Nanobody designs against an S-protein homolog from Linum trigynum

The site on this S-protein homolog posed a problem of mixed chemistry. Its strands presented methionine and alanine among serines and histidines, while the adjoining loops carried acidic side chains and glycines. A binder had to cover the nonpolar groups while leaving the polar ones with partners or access to water.

Target sequence: MDIVATTIWMIVATIVTGPSSLVQKVEGAIMNPTRVTVINMLTAKSDLMIHCKSKNDDLGEHVQPYQQSFAWNFRPNFWQTTLFFCSFAWQGSGDSHSFDIYVQRRDQSRCVDCRWAITENGPCLYTWRSSDYDVCYPFKN

Starting nanobody sequence: QVQLQESGGGLVQAGGSLRLSCAASGSISSFDFVGWYRQAPGKQREFVAISSRTSALYAGSVKGRFTISRDNAKNTVYLQMNSLEPEDTAVYYCNVLIDSENYWGQGTQVTVSA

The predicted pose of the binder on its target:
């Protein structure tokens, strides 16, 4: 179908969880599978070399052409310590770059479908408020 | 805590070859990305090559002539430079990413005479 169906899913999930904010919060914390997507939006249209890991999982090394993405699914842990970190490089980068692409205490309350655009100046998170990748961070290094 | 030392630079005639080495020492976990950069006099440092364990990217000017490689058992990164041209004259720097931190060597001079 089309882009409209994606918006409807978010609203339907809210309605299904019922009226109690405590129940919704507990269900969200326990049952929120999370997806992270990383999109190559380098303005020079270079290939993006990416390597993402957590403490226990190595997601492998990937080379993403311009506008292609790499994504994975996981369930944030009960202790609120889930962390994924990524390394990035591209043709013409000044060095290799790093960013903590998912930090549970930072991200669990703002996205369960976390979409990041990678630019030469850093990663930018998609927000529904703006319908754009407008929450931007510098690379960690 | 991690130190990088480049070697293998020198003077070579155009058309020749050199192999640069970059040995890491200190408290070393595994390399993530490894790379080579260069800086000619009066110019900005420029990208030459970068490698993961499985893939490599090259600057257009060196593609087909240069090959980046690594020996993880020796904690060493290499740059094989073939068909050298005078425009390849620069100080060459290695870079490694270890535990989300970049480390840089001190550089090795490569001079290509006509």
């Amino acid at each position: 179908m089309d882009i409209v169906a994606t918006t409807i899913w978010m609203i339907v999930a809210t309605i299904v969880t019922g009226p109690s904010s405590l129940v919704q919060k507990v269900e969200g914390a326990i049952m929120n599978p999370t997806r992270v997507t990383v999109i190559n939006m380098l303005t020079a249209k270079s290939d993006l070399m990416i390597h993402c890991k957590s403490k226990n999982d190595d997601l492998g090394e990937h080379v993403q052409p311009y506008q292609q993405s790499f994504a994975w699914n996981f369930r944030p842990n009960f202790w609120q310590t889930t962390l994924f970190f990524c390394s990035f490089a591209w043709q013409g980068s000044g060095d290799s770059h790093s960013f903590d692409i998912y930090v549970q205490r930072r991200d669990q309350s703002r996205c369960v479908d976390c979409r990041w655009a990678i630019t030469e100046n850093g990663p930018c998170l998609y927000t529904w408020r703006s319908s754009d990748y407008d929450v931007c961070y510098p690379f960690k290094n | 805590q991690v130190q990088l030392q480049e070697s293998g630079g020198g003077l070579v005639q155009a058309g020749g070859s050199l192999r640069l080495s970059c040995a890491a020492s200190g408290s070393i976990s595994s390399f993530d990305f490894v790379g080579w950069y260069r800086q000619a006099p009066g110019k900005q440092r420029e990208f030459v090559a970068i490698s993961s364990r499985t893939s490599a990217l090259y600057a257009g000017s060196v593609k087909g002539r240069f090959t980046i490689s690594r020996d993880n058992a020796k904690n060493t990164v290499y740059l094989q430079m073939n068909s050298l041209e005078p425009e390849d004259t620069a100080v060459y720097y290695c870079n490694v990413l270890i535990d989300s931190e970049n480390y840089w060597g001190q550089g090795t001079q490569v001079t290509v005479s006509a």

All structures and binding outcomes here were computed, and none was measured. Numbering runs sequentially along each chain and follows no antibody scheme. Each design was made from, and compared with, the best sequence up to that point, called the parent sequence. All replacements were in the binder.

Design 1. The replacements were D to T at position 32, F to W at position 33 and N to Y at position 95. This variant's predicted grip on the target was far looser than before. In the parent's CDR1, D32 hydrogen-bonded to target H51 and S87, and F33 lay across the strands around target M49, F88 and A89. Binder N95 only grazed the site. The variant could not be placed reliably. Tryptophan may have been too large for the phenylalanine's place, but its effect was not isolated.

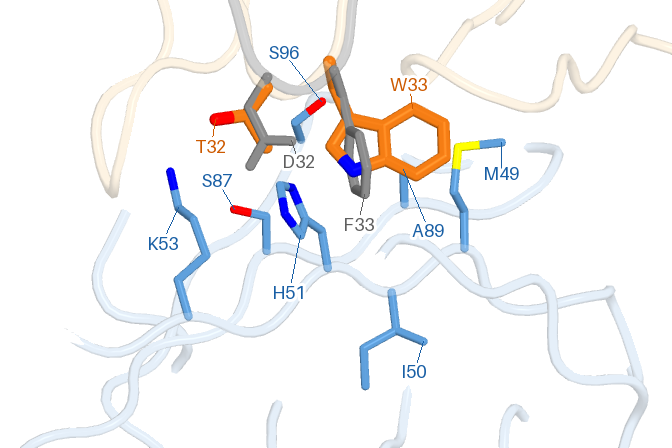
F to W at position 33 and D to T at position 32, overlaid on the parent's pose near target M49, H51 and S87, with old side chains gray, new ones orange and target residues blue. The close-ups each come from a single predicted structure, whose polar contacts are dashed; a bond that most other predictions lack is treated as absent in the text.

Design 2. Grafting N to H at position 95 and I to K at position 98 onto the parent sequence greatly improved its predicted grip, and both were carried forward. Neither CDR3 residue did much at the interface: H95 brushed target S96, and K98, like the isoleucine, made no lasting contact. Elsewhere, binder D32 gained a salt bridge with target K53 and no longer sat near the like charge of target E61, though it lost its hydrogen bond to target S87. Binder I50 also met target M49. The benefit may have been indirect, and could not be assigned to either replacement.

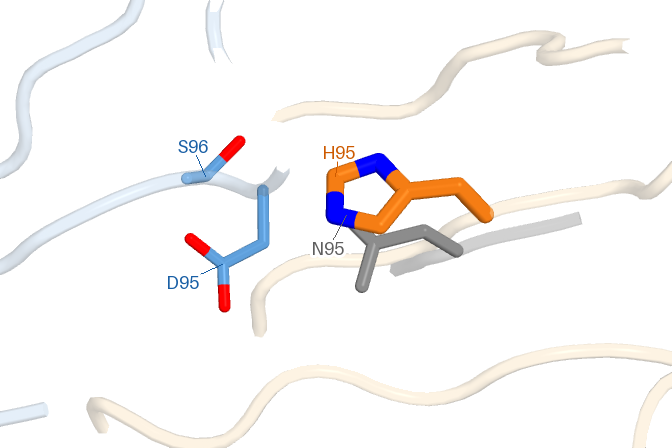
N to H at position 95, beside target D95 and S96.

Design 3. T to P at position 54 and S to L at position 55 were evaluated together, and the computed effect on binding was strongly unfavorable. In the parent, these CDR2 residues lay at the fringe, T54 near target E61 and S55 near target M49 and V63. No dependable complex emerged. Proline lacks both a hydroxyl and a backbone NH, so it may have spoiled the loop's approach to the target glutamate.

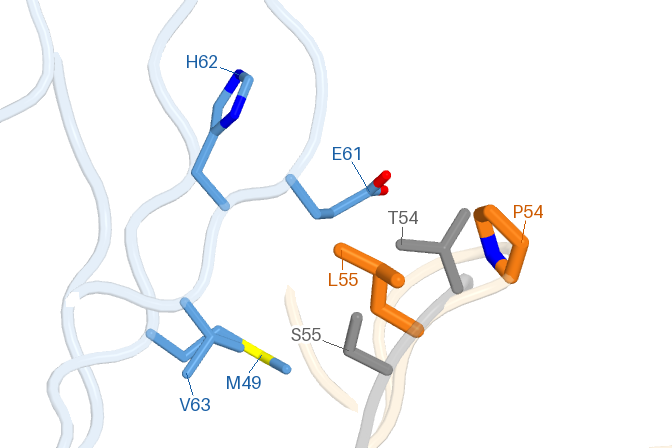
S to L at position 55 and T to P at position 54, with target M49, E61 and V63.

Design 4. With L to F at position 57, the modelled grip was far looser than before. The CDR2 leucine had rested against target D47, M49 and Q91, whereas the phenylalanine variant had no trustworthy placement. This lone replacement suggested that the space suited a leucine better than a larger, rigid ring.

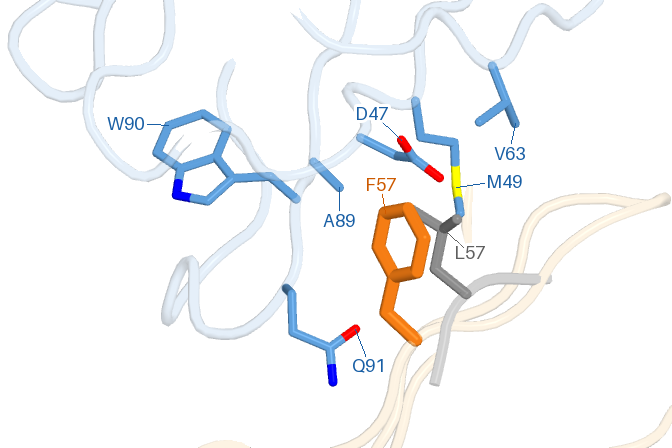
L to F at position 57, among target D47, M49, W90 and Q91.

Design 5. Introducing L to F at position 97 improved the parent sequence's predicted grip, and the replacement was kept. Leucine had touched target S87 and S96. Phenylalanine retained those contacts and extended to target H97, S98 and N141, while binder F33 exchanged contact with target H51 for target S96. The broad ring probably covered surface beyond the leucine's reach, so the replacement that had been costly at position 57 paid off in CDR3.

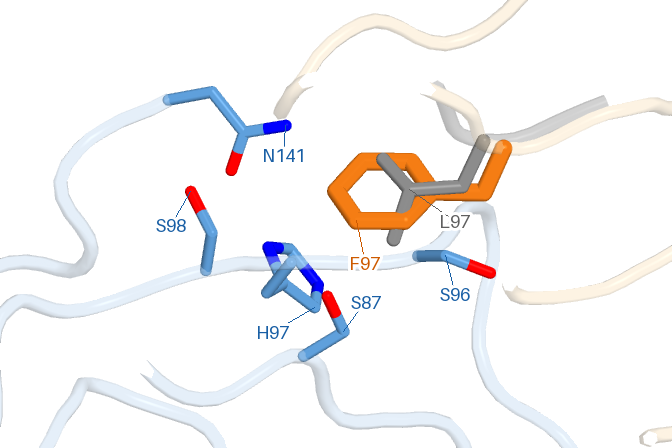
L to F at position 97, with target S87, S96, H97, S98 and N141.

Design 6. S to I at position 52 and N to V at position 102 were assessed, and the predicted effect was strongly unfavorable. Binder S52 had hydrogen-bonded to target E61, and binder N102 to the backbone of target S96. The variant's position on the target was uncertain. Neither new side chain can form a hydrogen bond, so either could have left a polar target group without a partner.

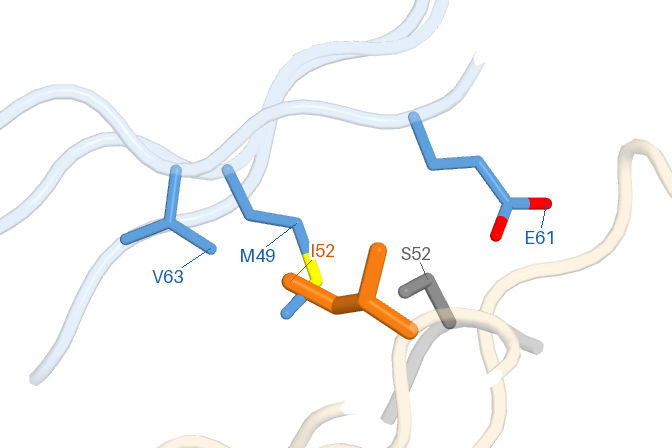
S to I at position 52, overlaid on the parent's pose near target M49, E61 and V63.

Design 7. The variant with D to S at position 32, S to T at position 51 and F to Y at position 97 had a far looser predicted grip. In the parent, D32 had bonded to target H51 and K53, S51 had skimmed target M49, and F97 had covered target S96 through S98. No reliable model of the new contacts was obtained. Loss of the salt bridge or a poorly accommodated tyrosine hydroxyl might have contributed, but the replacements could not be separated.

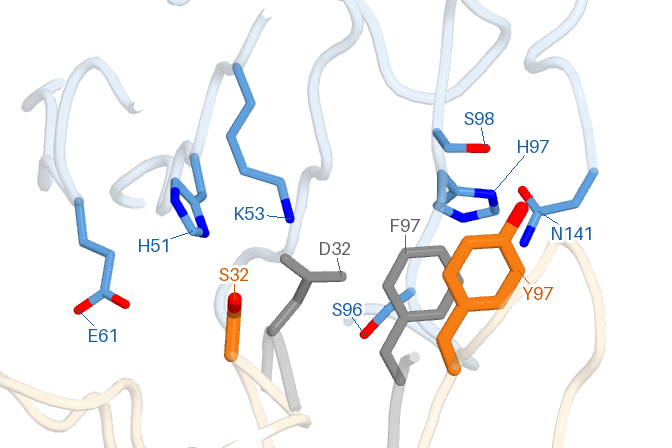
F to Y at position 97 and D to S at position 32, overlaid on the parent's pose near target H51, K53, H97 and S98.

Design 8. Grafting S to N at position 55, S to H at position 100 and N to K at position 102 onto the parent sequence loosened its predicted grip. Each new residue found a partner: N55 met target V63, H100 met target F85, and K102 added a salt bridge with target D95 and a hydrogen bond to target N141. However, binder position 100 lost its hydrogen bond to target S98, binder T54 its backbone bond to target E61, and binder L57 its contact with target Q91. The gains apparently did not repay such losses.

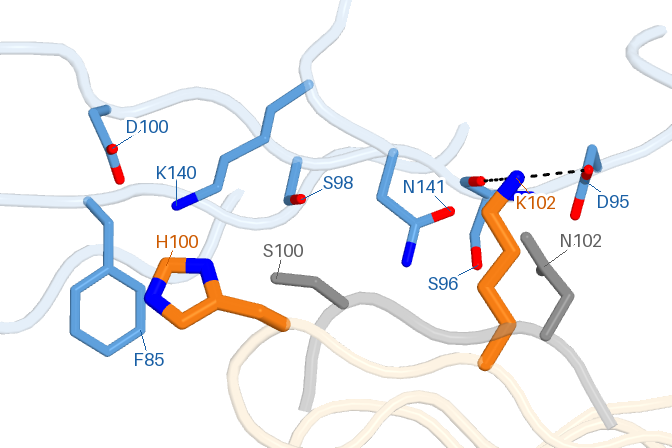
N to K at position 102 and S to H at position 100, with target F85, D95, S98 and N141.

Design 9. F to V at position 33, S to F at position 51 and S to T at position 52 were evaluated, and the computed call was strongly unfavorable. Binder F33 had spanned target M49, S87, F88, A89 and S96, S52 had bonded to target E61, and S51 had been peripheral. The variant found no convincing orientation. Valine was plausibly too small to replace the ring, although added bulk in CDR2 could also have mattered.

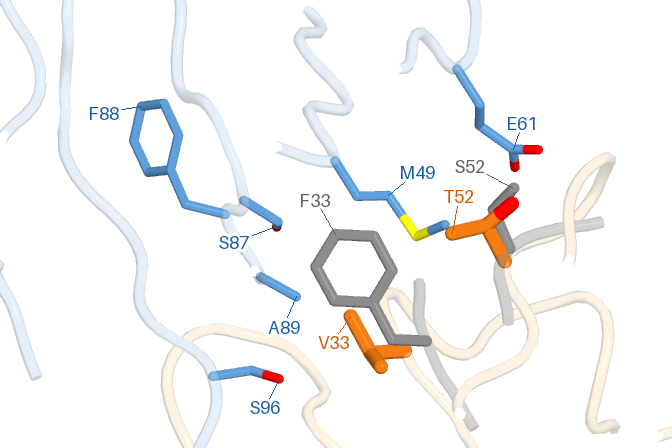
F to V at position 33 and S to T at position 52, overlaid on the parent's pose near target M49, E61, F88 and A89.

Design 10. With F to I at position 97 and N to T at position 102, the modelled grip was far looser. Binder T102 preserved the hydrogen bond to the target S96 backbone, but I97 touched only target S96, giving up target S87, H97, S98 and N141. Binder I50 also left target A89. New hydrogen bonds to the target G94 backbone did not compensate, which fitted the inference that broad coverage from position 97 mattered.

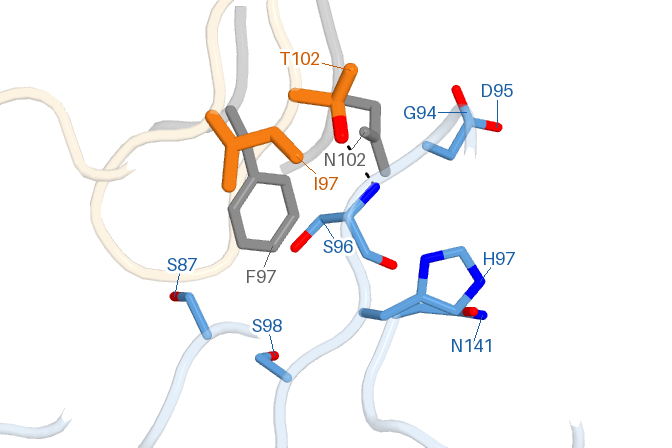
F to I at position 97 and N to T at position 102, with target D95, S96, H97 and S98.

Design 11. Introducing L to I at position 57 greatly loosened the parent sequence's predicted grip. Isoleucine still lay against target D47 and M49 but no longer reached target Q91. Binder I50 lost target A89, while framework residues Y37 and W104 gained hydrogen bonds to target G94 and D95, respectively. Because leucine and isoleucine are isomers, the penalty probably came from shape, with the branch moved nearer the backbone.

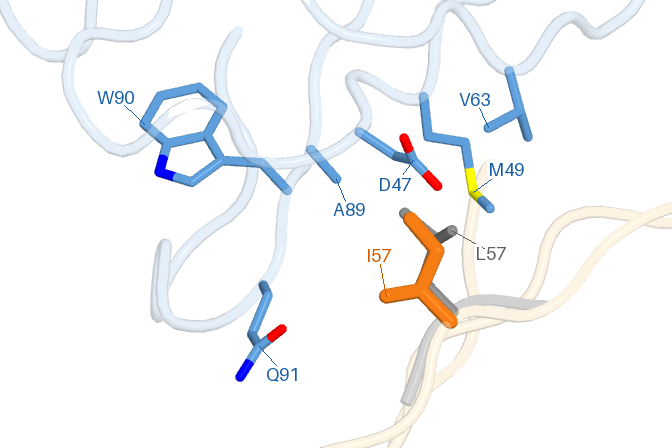
L to I at position 57, among target D47, M49, A89 and Q91.

Design 12. S to T at position 100 and N to Y at position 102 were assessed, and the predicted effect was strongly unfavorable. Binder S100 had hydrogen-bonded to target S98 and N141, and binder N102 had nestled against target D95 and S96. The new contacts could not be established. Both side chains grew, which may have crowded this part of CDR3.

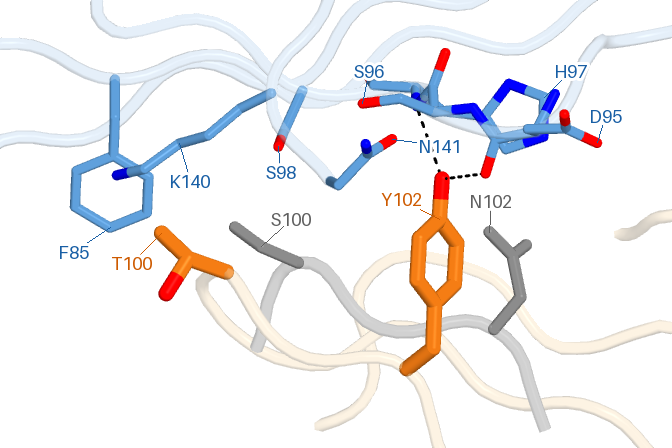
N to Y at position 102 and S to T at position 100, with target D95, S96, S98 and N141.

Design 13. The variant with D to T at position 32, S to R at position 51 and R to K at position 53 had a tighter predicted grip and became the parent sequence. Binder T32 gave up the aspartate's bonds to target H51 and K53. Binder K53 kept a backbone hydrogen bond to target E61 but lost the arginine's salt bridges with target D58 and E61. Binder R51, like the serine, scarcely reached target M49. The contacts did not explain the gain, but those salt bridges were dispensable in this combination.

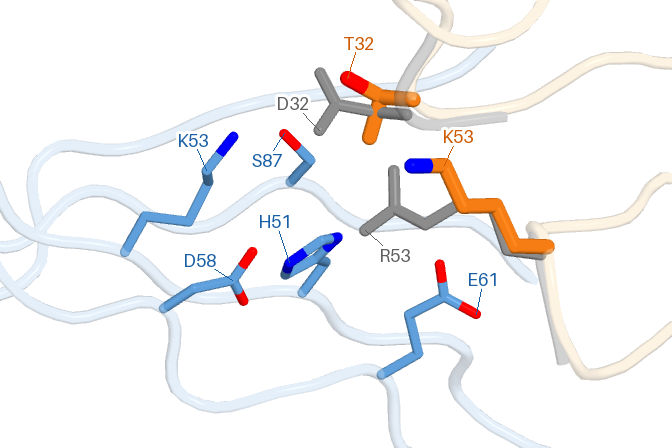
D to T at position 32 and R to K at position 53, with target H51, K53, D58 and E61.

Design 14. Grafting A to G at position 56, S to P at position 100 and N to T at position 102 onto the parent sequence greatly loosened its predicted grip. Binder A56 had been marginal, whereas S100 and N102 had tied CDR3 to target S98, N141 and S96. The modelled complex was too uncertain to interpret. Proline removed a hydroxyl and constrained the backbone, and glycine may have made CDR2 more mobile, but no single cause was isolated.

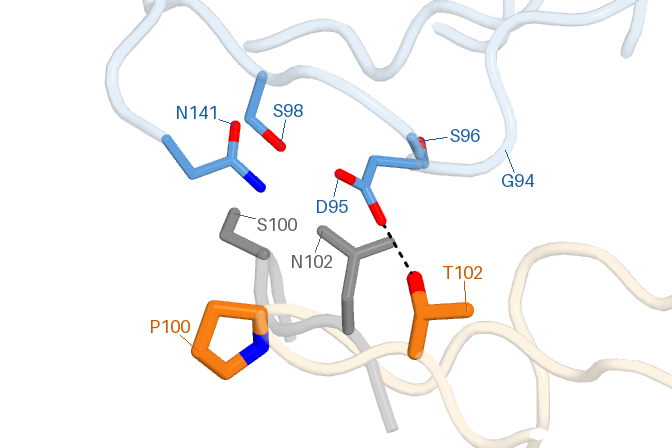
N to T at position 102 and S to P at position 100, with target D95, S96, S98 and N141.

Design 15. A to Y at position 56 and S to A at position 100 were evaluated, and the computed call was strongly unfavorable. Binder Y56 stayed peripheral, just brushing target M49 and V63. Binder A100 kept the backbone hydrogen bond to target N141 but lost the bond to target S98. The missing hydroxyl was the most visible explanation, consistent with design 8, though a cost from the tyrosine could not be excluded.

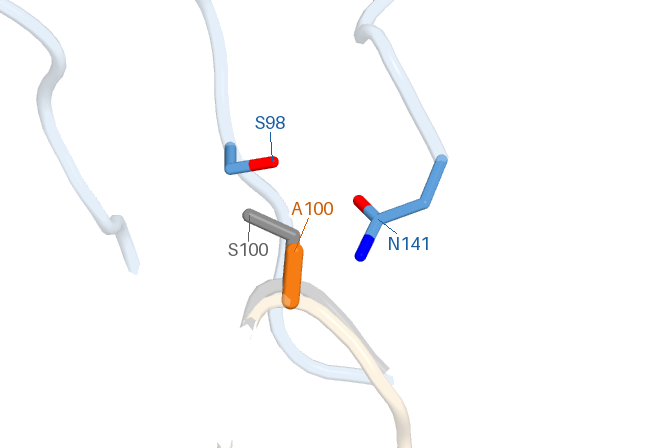
S to A at position 100, beside target S98 and N141.

Design 16. With T to R at position 32 and T to E at position 54, the predicted grip was far looser than before. Binder T32 had lightly touched target H51 and S87, and binder T54 had held target E61 through both side chain and backbone. No credible binding arrangement was found. Repulsion was a reasonable inference, since the glutamate would have faced target E61 and the arginine would have approached target K53.

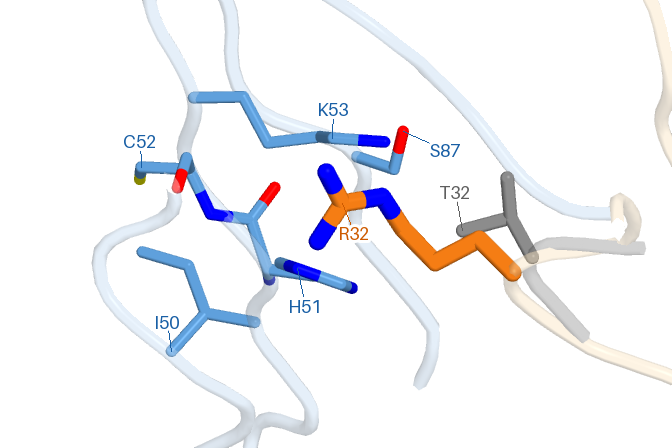
T to R at position 32, overlaid on the parent's pose near target H51, K53 and S87.

Design 13 was the best overall, with a confidently modelled interface and far better predicted binding than the start. It carried D to T at position 32, S to R at position 51, R to K at position 53, N to H at position 95, L to F at position 97 and I to K at position 98.

Final nanobody sequence: QVQLQESGGGLVQAGGSLRLSCAASGSISSFTFVGWYRQAPGKQREFVAIRSKTSALYAGSVKGRFTISRDNAKNTVYLQMNSLEPEDTAVYYCHVFKDSENYWGQGTQVTVSA

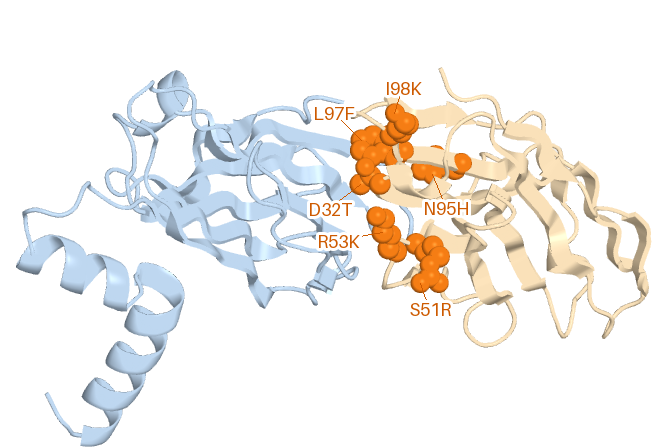
The whole final complex, with the target pale blue, the binder pale orange and side chains that differ from the start as orange spheres.

The predictions favored a binder with closely fitted nonpolar side chains: phenylalanine at position 33 over target M49 and S87 through A89, leucine at 57 between target M49 and Q91, and phenylalanine at 97 along target S96 through S98. Binder Y37, F47 and I50 also contacted the target but were never varied. Around this core, the predictions favored small polar residues, with S52 and T54 bonding to target E61, S100 to target S98 and N141, and N102 to the target S96 backbone. Binder H95 with K98, and T32 with R51 and K53, were favored as groups despite little direct side-chain contact.

The clearest thing to avoid was a ring or an earlier branch at position 57. Designs that resized F33, replaced F97, put proline in the contacting loops, or gave the small polar positions bulky, nonpolar or charged side chains were also disfavored, though always in combination with other replacements. Additional salt bridges were no assurance of tighter predicted binding.